User: The target is the addiction module toxin RelE from Methylobacteriaceae.

Target sequence: MRIYATSAFARLAGKEGVSDADLIDAVERAERGQIDGPIGKLLIKQRIARPAQGRARGFRAILAHKVGEVVVFLYLFPKSARANLTGPERAAYQDYAETLTRHTEADFARLVAERGWRQIG

Starting minibinder: MDEDERRMEEYYKEFKKLLKKLEDDSKYFDALDEFIDAMQEARDYEYSLKVKIEFIFKLMKKFIEKMAKKKR

Advisor: All structures and binding effects here are computed from modelled interfaces, not measured.

User: What happens with Asp25→Ser and Phe29→Asp in the binder's second helix?

Advisor: The design ranks worse, and the model cannot place it reliably. Originally, Asp25 forms a salt bridge with target Arg102, while Phe29 rests against target Tyr96, Leu100, His103 and Leu111. Removing that pairing and putting a charge on a largely hydrophobic patch could both contribute.

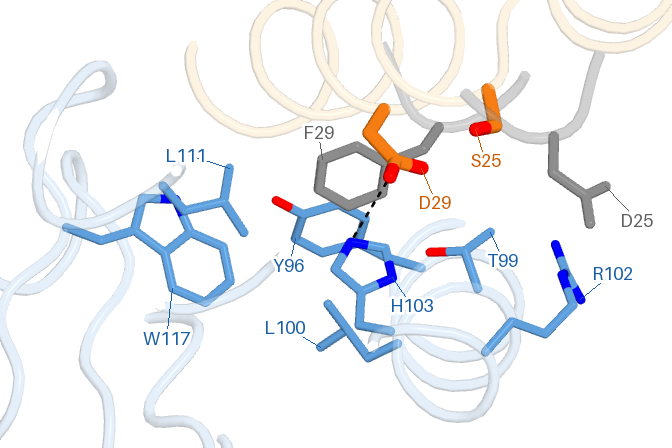
Binder Phe29→Asp and Asp25→Ser near target Tyr96, Arg102 and His103, with old side chains gray, new ones orange and target residues blue. These views use one predicted model apiece and draw its polar contacts as dashes; the discussion ignores those that don't recur across predictions.

User: What about Leu32→Pro with Asp44→Glu, in the same helix?

Advisor: This pair is predicted to bind far worse, with no dependable pose. Leu32 lies against target Asp95 and Tyr96, whereas Asp44 only grazes target Leu12 and Tyr75. Proline is the likelier cause, since it interrupts a helix's backbone hydrogen bonding.

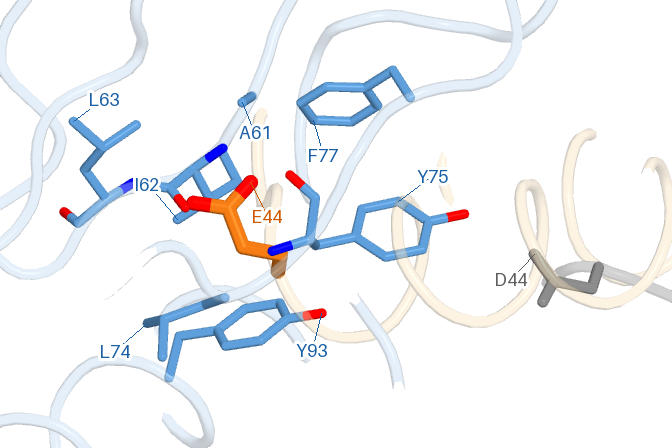
Binder Asp44→Glu near target Tyr75 and Phe77, with the variant overlaid on the earlier pose.

User: And Lys16→Ile in the first helix, with Asp33→Glu in the second?

Advisor: The modelled interaction gets stronger, so both substitutions enter the running best. Ile16 gives up lysine's salt bridge to target Asp95. Glu33 keeps contact with target Tyr96 and the salt bridge to Arg115, but its hydrogen bond moves from Tyr96 to target Trp117. The longer reach may suit this site, though neither substitution is isolated.

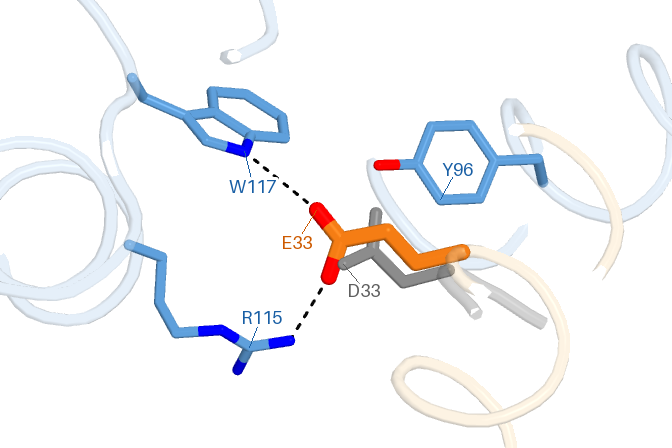
Binder Asp33→Glu beside target Tyr96, Arg115 and Trp117.

User: How do Glu9→Asp and Phe29→Leu fare?

Advisor: They are expected to hurt badly, and the binding position becomes uncertain. Glu9, in the first helix, merely brushes target Pro88, so suspicion falls more on Phe29. Leucine is still hydrophobic, but may not replace a broad ring against target Tyr96, Leu100, His103 and Leu111.

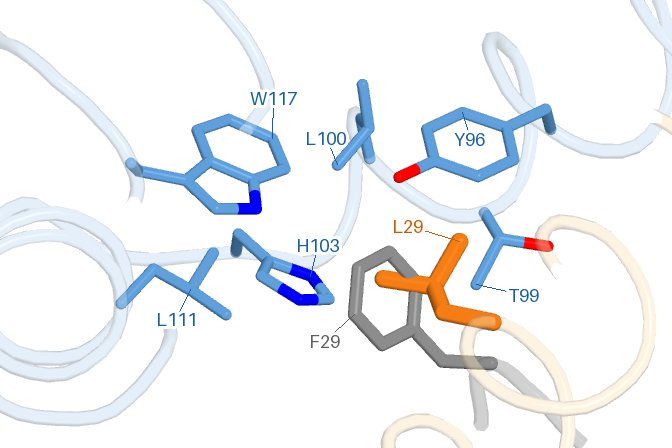
Binder Phe29→Leu by target Tyr96, Leu100, His103 and Leu111.

User: Suppose the binder takes Asp25→Trp and Asp44→Tyr.

Advisor: That ranks far worse, without a trustworthy pose. In the running best, Asp25 pairs with target Arg102 and Asp44 hydrogen-bonds to target Tyr75. Both small acids become bulky rings, so lost charge or crowding might be responsible.

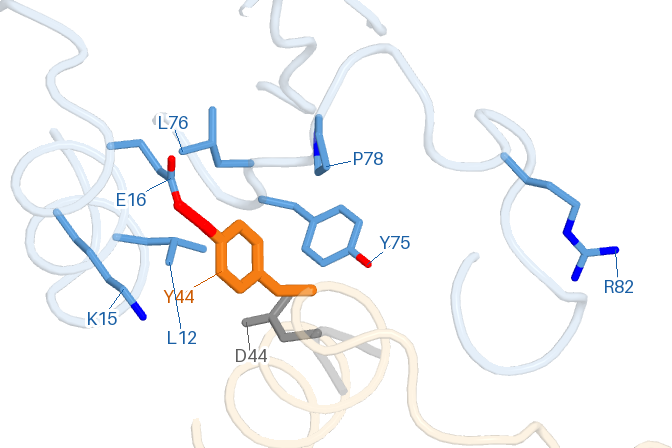
Binder Asp44→Tyr near target Leu12, Lys15 and Tyr75.

User: What do Met39→Phe and Arg43→Glu do in the second helix?

Advisor: They give what is expected to be a weaker binder. Met39 touches target Glu89, Ala92 and Tyr93; the more rigid phenylalanine retains only Glu89. Glu43 stays against target Tyr75 and gains a salt bridge to Arg82, but loses arginine's hydrogen bond to the Asn84 backbone. Binder Gln40 also loses its hydrogen bonds to target Leu74 and Tyr93, suggesting a poorer local fit.

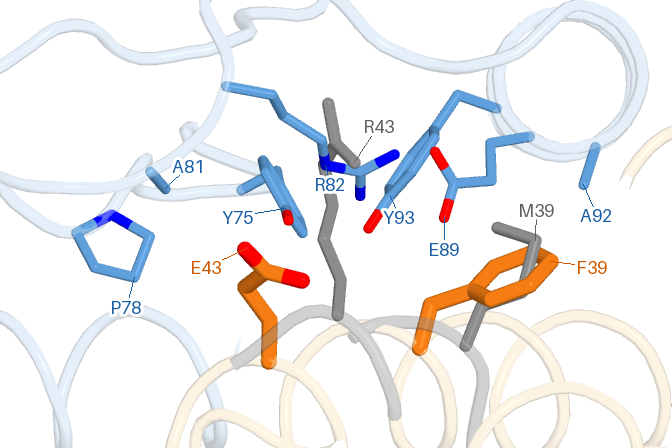
Binder Arg43→Glu and Met39→Phe near target Tyr75, Arg82, Glu89 and Tyr93.

User: How about Asp25→Tyr with Ile36→Val?

Advisor: Predicted binding gets worse. Tyr25 trades the salt bridge to target Arg102 for nonionic contact with Arg102 and Thr99, including a hydrogen bond to the Thr99 backbone. Val36, midway along the second helix, touches the same target residues as isoleucine: Ala92, Tyr93 and Tyr96. Being smaller, it may fill that space less well.

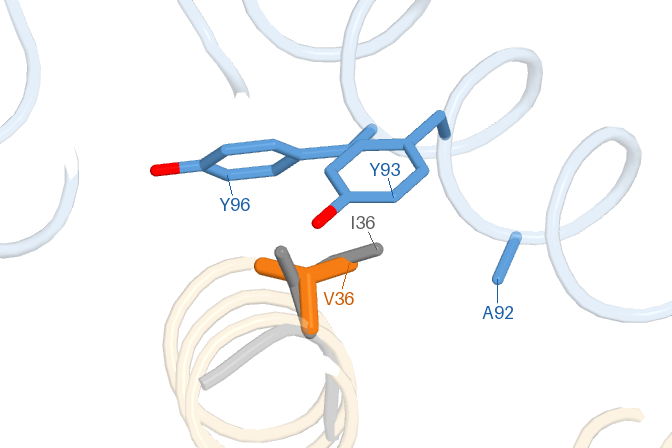
Binder Ile36→Val against target Ala92, Tyr93 and Tyr96.

User: And Glu9→Met, with Lys50→Glu in the third helix?

Advisor: This design ranks better and becomes the running best. Where Glu9 hardly reaches target Pro88, methionine settles against both Gly87 and Pro88, a surface that plausibly suits a flexible, nonpolar side chain. Position 50 has no lasting target contact either way, although its charge reversal could matter indirectly.

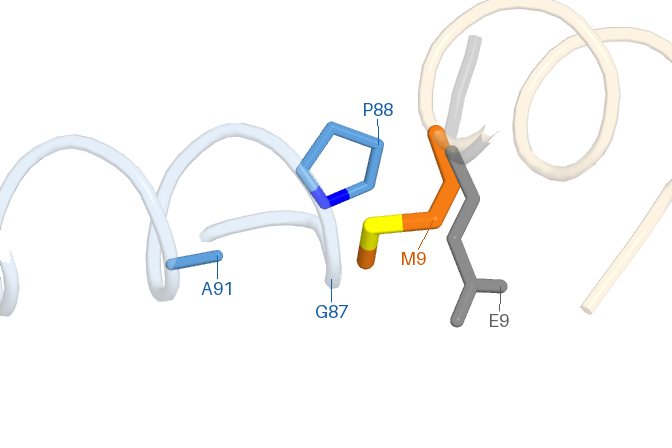
Binder Glu9→Met beside target Gly87, Pro88 and Ala91.

User: What comes of Asp25→Pro and Phe29→Tyr?

Advisor: The modelled interaction gets weaker. Pro25 loses the salt bridge to target Arg102 and offers no stable replacement. Tyr29 touches target Thr99 and His103, leaving phenylalanine's contacts with Tyr96, Leu100 and Leu111 behind. The added hydroxyl may be poorly suited to that hydrophobic patch.

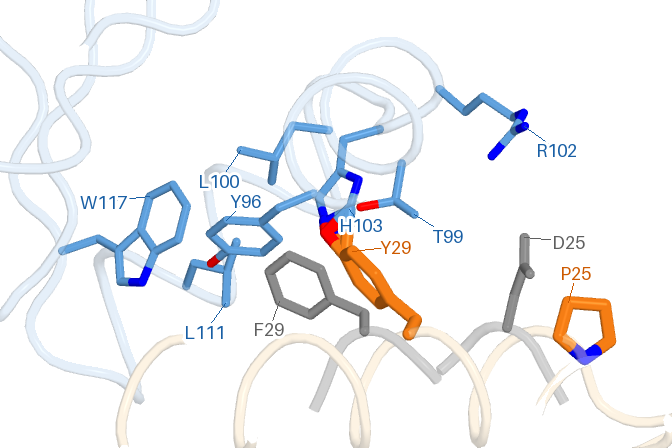
Binder Phe29→Tyr and Asp25→Pro near target Thr99, Arg102 and His103.

User: What if Leu32→Ala comes with Glu33→Leu?

Advisor: Binding is predicted to be much worse, and no reliable pose emerges. Alanine probably covers less of target Asp95 and Tyr96 than Leu32 does. Leucine at 33 can supply neither glutamate's salt bridge to target Arg115 nor its current hydrogen bond to Tyr96.

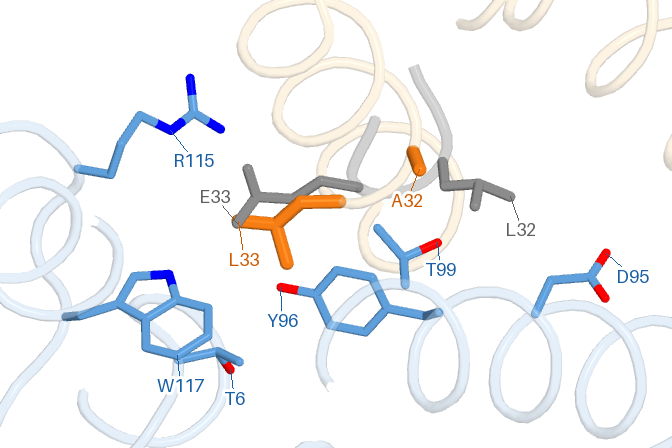
Binder Glu33→Leu and Leu32→Ala near target Asp95, Tyr96 and Arg115.

User: How do Lys52→Met and Ile53→Phe fare in the third helix?

Advisor: They are expected to help, and both join the running best. Neither original residue holds a target contact, nor does Met52, but Phe53 reaches target Pro88. Aromatic rings often sit well against proline, which may explain the gain. Meanwhile, binder Met39 gains contact with target Tyr93, and Phe29 shifts from target Tyr96, Leu100 and Leu111 toward Thr99 and Arg102.

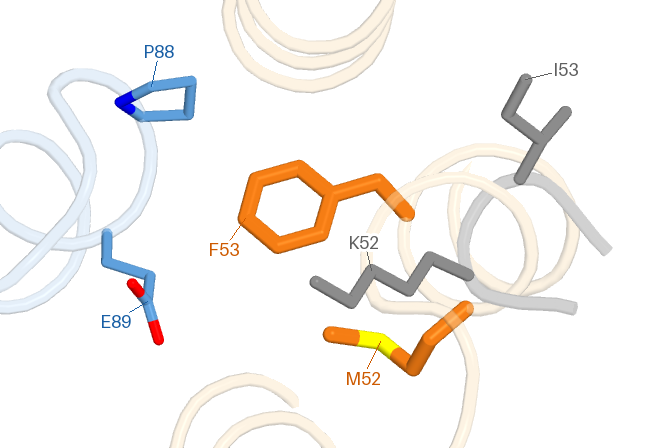
Binder Ile53→Phe and Lys52→Met with target Pro88 and Glu89, the old binder overlaid on the new pose.

User: Then what about Arg43→Val with Phe53→Tyr?

Advisor: The result ranks far worse. Arg43 now has a salt bridge to target Glu89 as well as its hydrogen bond to the Asn84 backbone. Valine makes neither, though it touches target Tyr75 and Arg82. Tyr53 only skims target Thr86 and Pro88, and binder Leu49 loses contact with Glu89. Both polar anchoring and nonpolar fit seem to suffer.

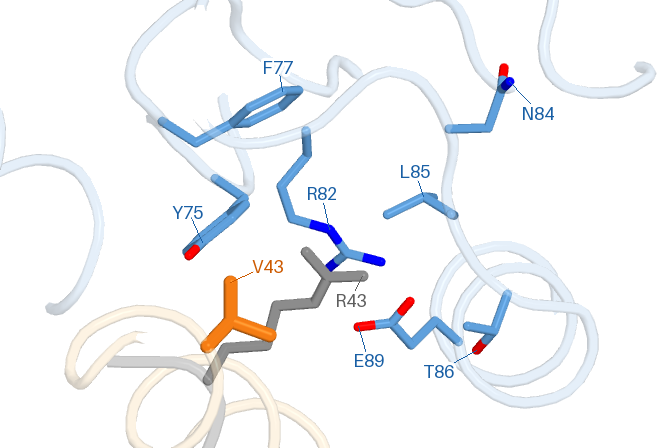
Binder Arg43→Val near target Tyr75, Arg82, Asn84 and Glu89.

User: And Ser26→Asn with Asp44→Glu, both in the second helix?

Advisor: Predicted binding is essentially unchanged, so neither is kept. Position 26 makes no persistent target contact with either side chain. Glu44 exchanges the hydrogen bond to target Tyr75 for salt bridges with target Arg11 and Lys15, apparently an even trade.

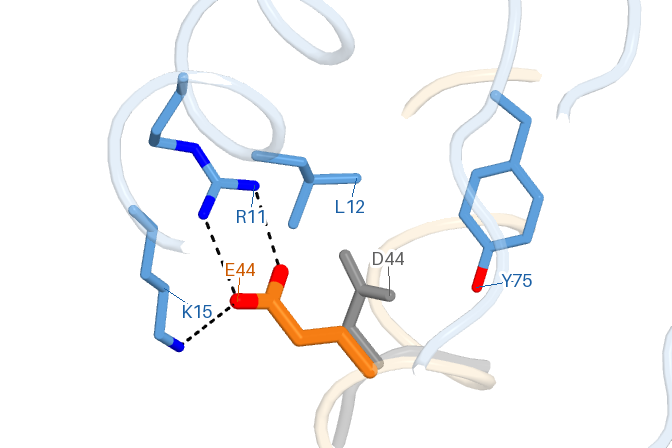
Binder Asp44→Glu beside target Arg11, Lys15 and Tyr75.

User: What do Leu32→Ile and Asp44→Ser do?

Advisor: The modelled interaction gets much weaker. Ile32 keeps target Tyr96 but loses Asp95, perhaps because it branches closer to the backbone than leucine. Ser44 drops the hydrogen bond to target Tyr75 and, unlike glutamate, finds no other partner. Either loss could matter.

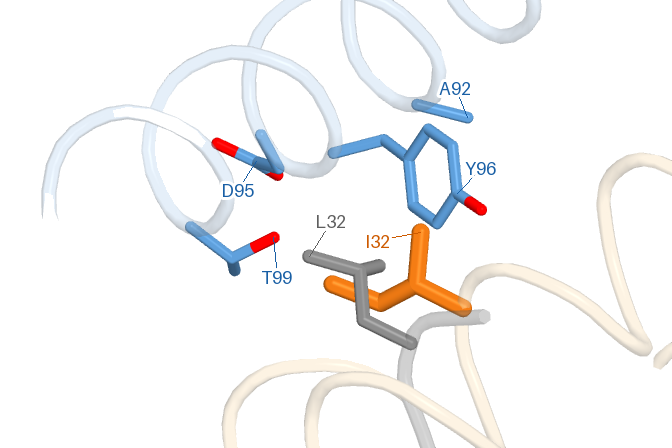
Binder Leu32→Ile near target Asp95 and Tyr96.

User: How does Ser26→Asn do alongside Leu49→Asp in the third helix?

Advisor: This is expected to be a far weaker binder. Asn26 again has no steady partner. Leu49 lies against target Glu89, a contact that aspartate loses, possibly through repulsion between the acids. Since Asn26 appears tolerated in the earlier round, Asp49 is the likelier cause.

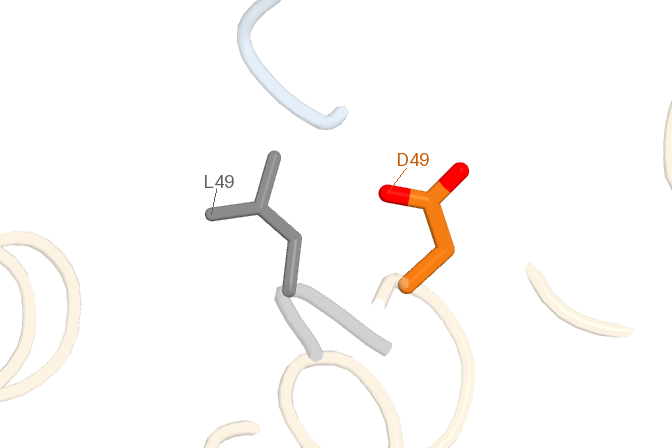
Binder Leu49→Asp, with the old binder overlaid on the new pose and no target residue near enough to draw.

User: And Leu49→Asp with Asp44→Glu?

Advisor: That ranks worse than the running best. Asp49 again leaves target Glu89 and only grazes Arg82, while Glu44 swaps target Tyr75 for a salt bridge to Arg11. In both Asp49 rounds, binder Glu5 loses target Thr86 and Met9 loses target Ala91, suggesting that the substitution also unsettles the first helix.

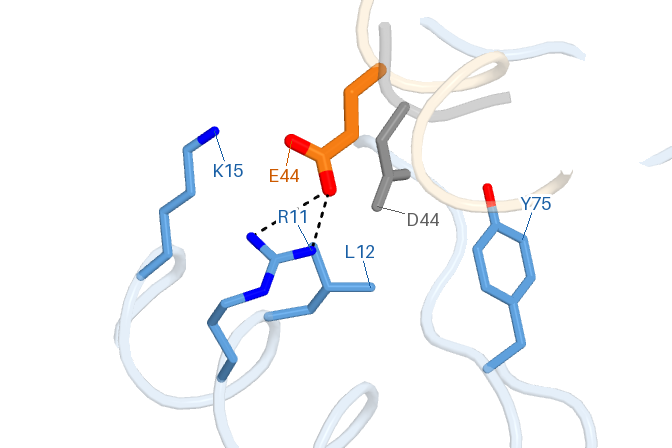
Binder Asp44→Glu near target Arg11, Lys15 and Tyr75.

User: What about Glu5→Met in the first helix, with Asp25→Ser?

Advisor: Together they are expected to hurt greatly. Met5 keeps glutamate's contacts with target Thr86 and Pro88, whereas Ser25 loses the salt bridge to target Arg102. That loss is the clearer explanation, and it fits the other replacements of Asp25, though each comes with a second substitution.

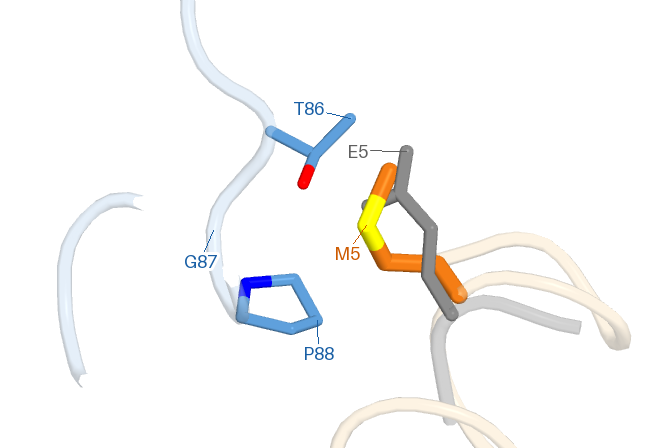
Binder Glu5→Met beside target Thr86, Gly87 and Pro88.

User: How do Tyr12→Trp, in the first helix, and Arg43→Tyr turn out?

Advisor: The design is predicted to bind far worse. Trp12 preserves tyrosine's contacts with target Ala91, Ala92 and Asp95, including the hydrogen bond to Asp95. Tyr43 hydrogen-bonds to target Arg82 but gives up Tyr75, Asn84 and the Glu89 salt bridge, a likely cost. Binder Leu32 and Phe35 also lose target Asp95 and Ala92, respectively, so tryptophan's bulk may contribute.

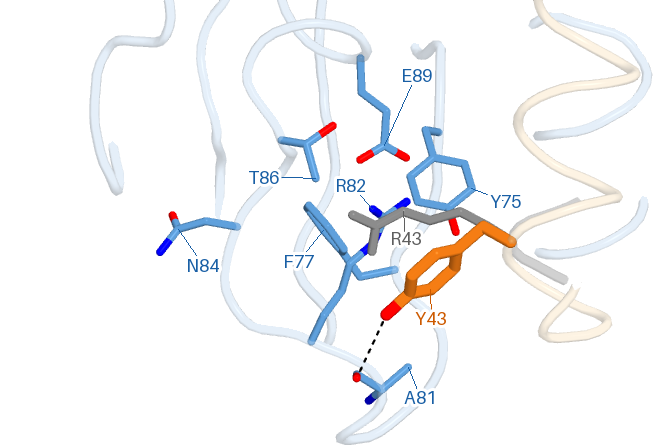
Binder Arg43→Tyr near target Tyr75, Arg82, Asn84 and Glu89.

User: And Met9→Asn with Glu33→Asp?

Advisor: The modelled interaction weakens. Met9 spans target Gly87, Pro88 and Ala91, while the shorter, polar asparagine touches only Pro88. Asp33 retains the salt bridge to target Arg115 and adds a hydrogen bond to Tyr96. The contacts therefore point more toward position 9, although the two effects cannot be separated.

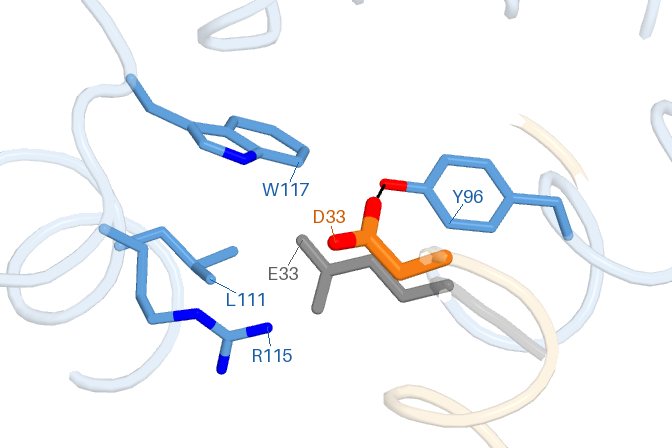
Binder Glu33→Asp beside target Tyr96 and Arg115.

User: Which design is best overall, and what does this target want from a binder?

Advisor: The best carries Glu9→Met, Lys16→Ile, Asp33→Glu, Lys50→Glu, Lys52→Met and Ile53→Phe. It ranks far better than the start and has a confidently predicted interface.

Final sequence: MDEDERRMMEYYKEFIKLLKKLEDDSKYFDALEEFIDAMQEARDYEYSLEVMFEFIFKLMKKFIEKMAKKKR

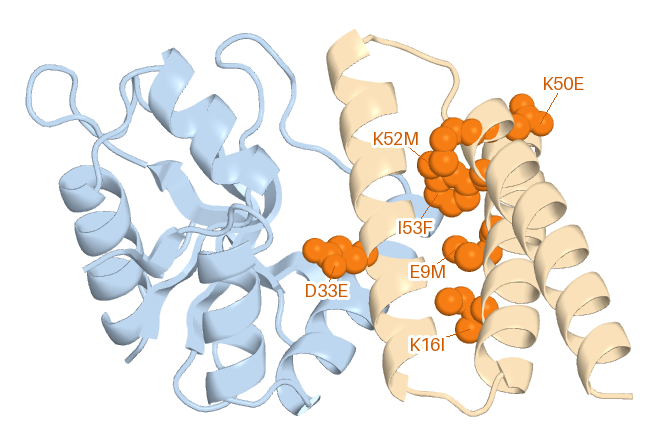
The final complex, with the target pale blue, the binder pale orange and side chains that differ from the start as orange spheres.

The predictions favor a nonpolar face along the target helix running from Gly87 to Arg102. On the binder's second helix, that means Phe29 near target His103, Leu32 and Ile36 against target Tyr96, and flexible Met39 by target Ala92 and Tyr93. Met9 and Phe53 from the other helices cover target Pro88, and Leu49 lies against target Glu89.

They also favor matched polar partners around that face: binder Asp25 for target Arg102, an acid at 33 for target Arg115, and Arg43 for target Glu89 and the Asn84 backbone. Binder Tyr12 hydrogen-bonds to target Asp95, and Gln40 to target Leu74 and Tyr93. At binder position 44, either acid appears acceptable.

Because substitutions come in pairs, individual effects remain inferences. Still, the predictions argue against removing the charges at binder positions 25, 33 and 43, placing an acid at 29 or 49, or putting proline in the second helix. Even modest changes of shape or polarity at 29, 32, 36 and 53 appear in designs that rank worse, so the favored nonpolar residues seem to need a close fit as well as the right chemistry.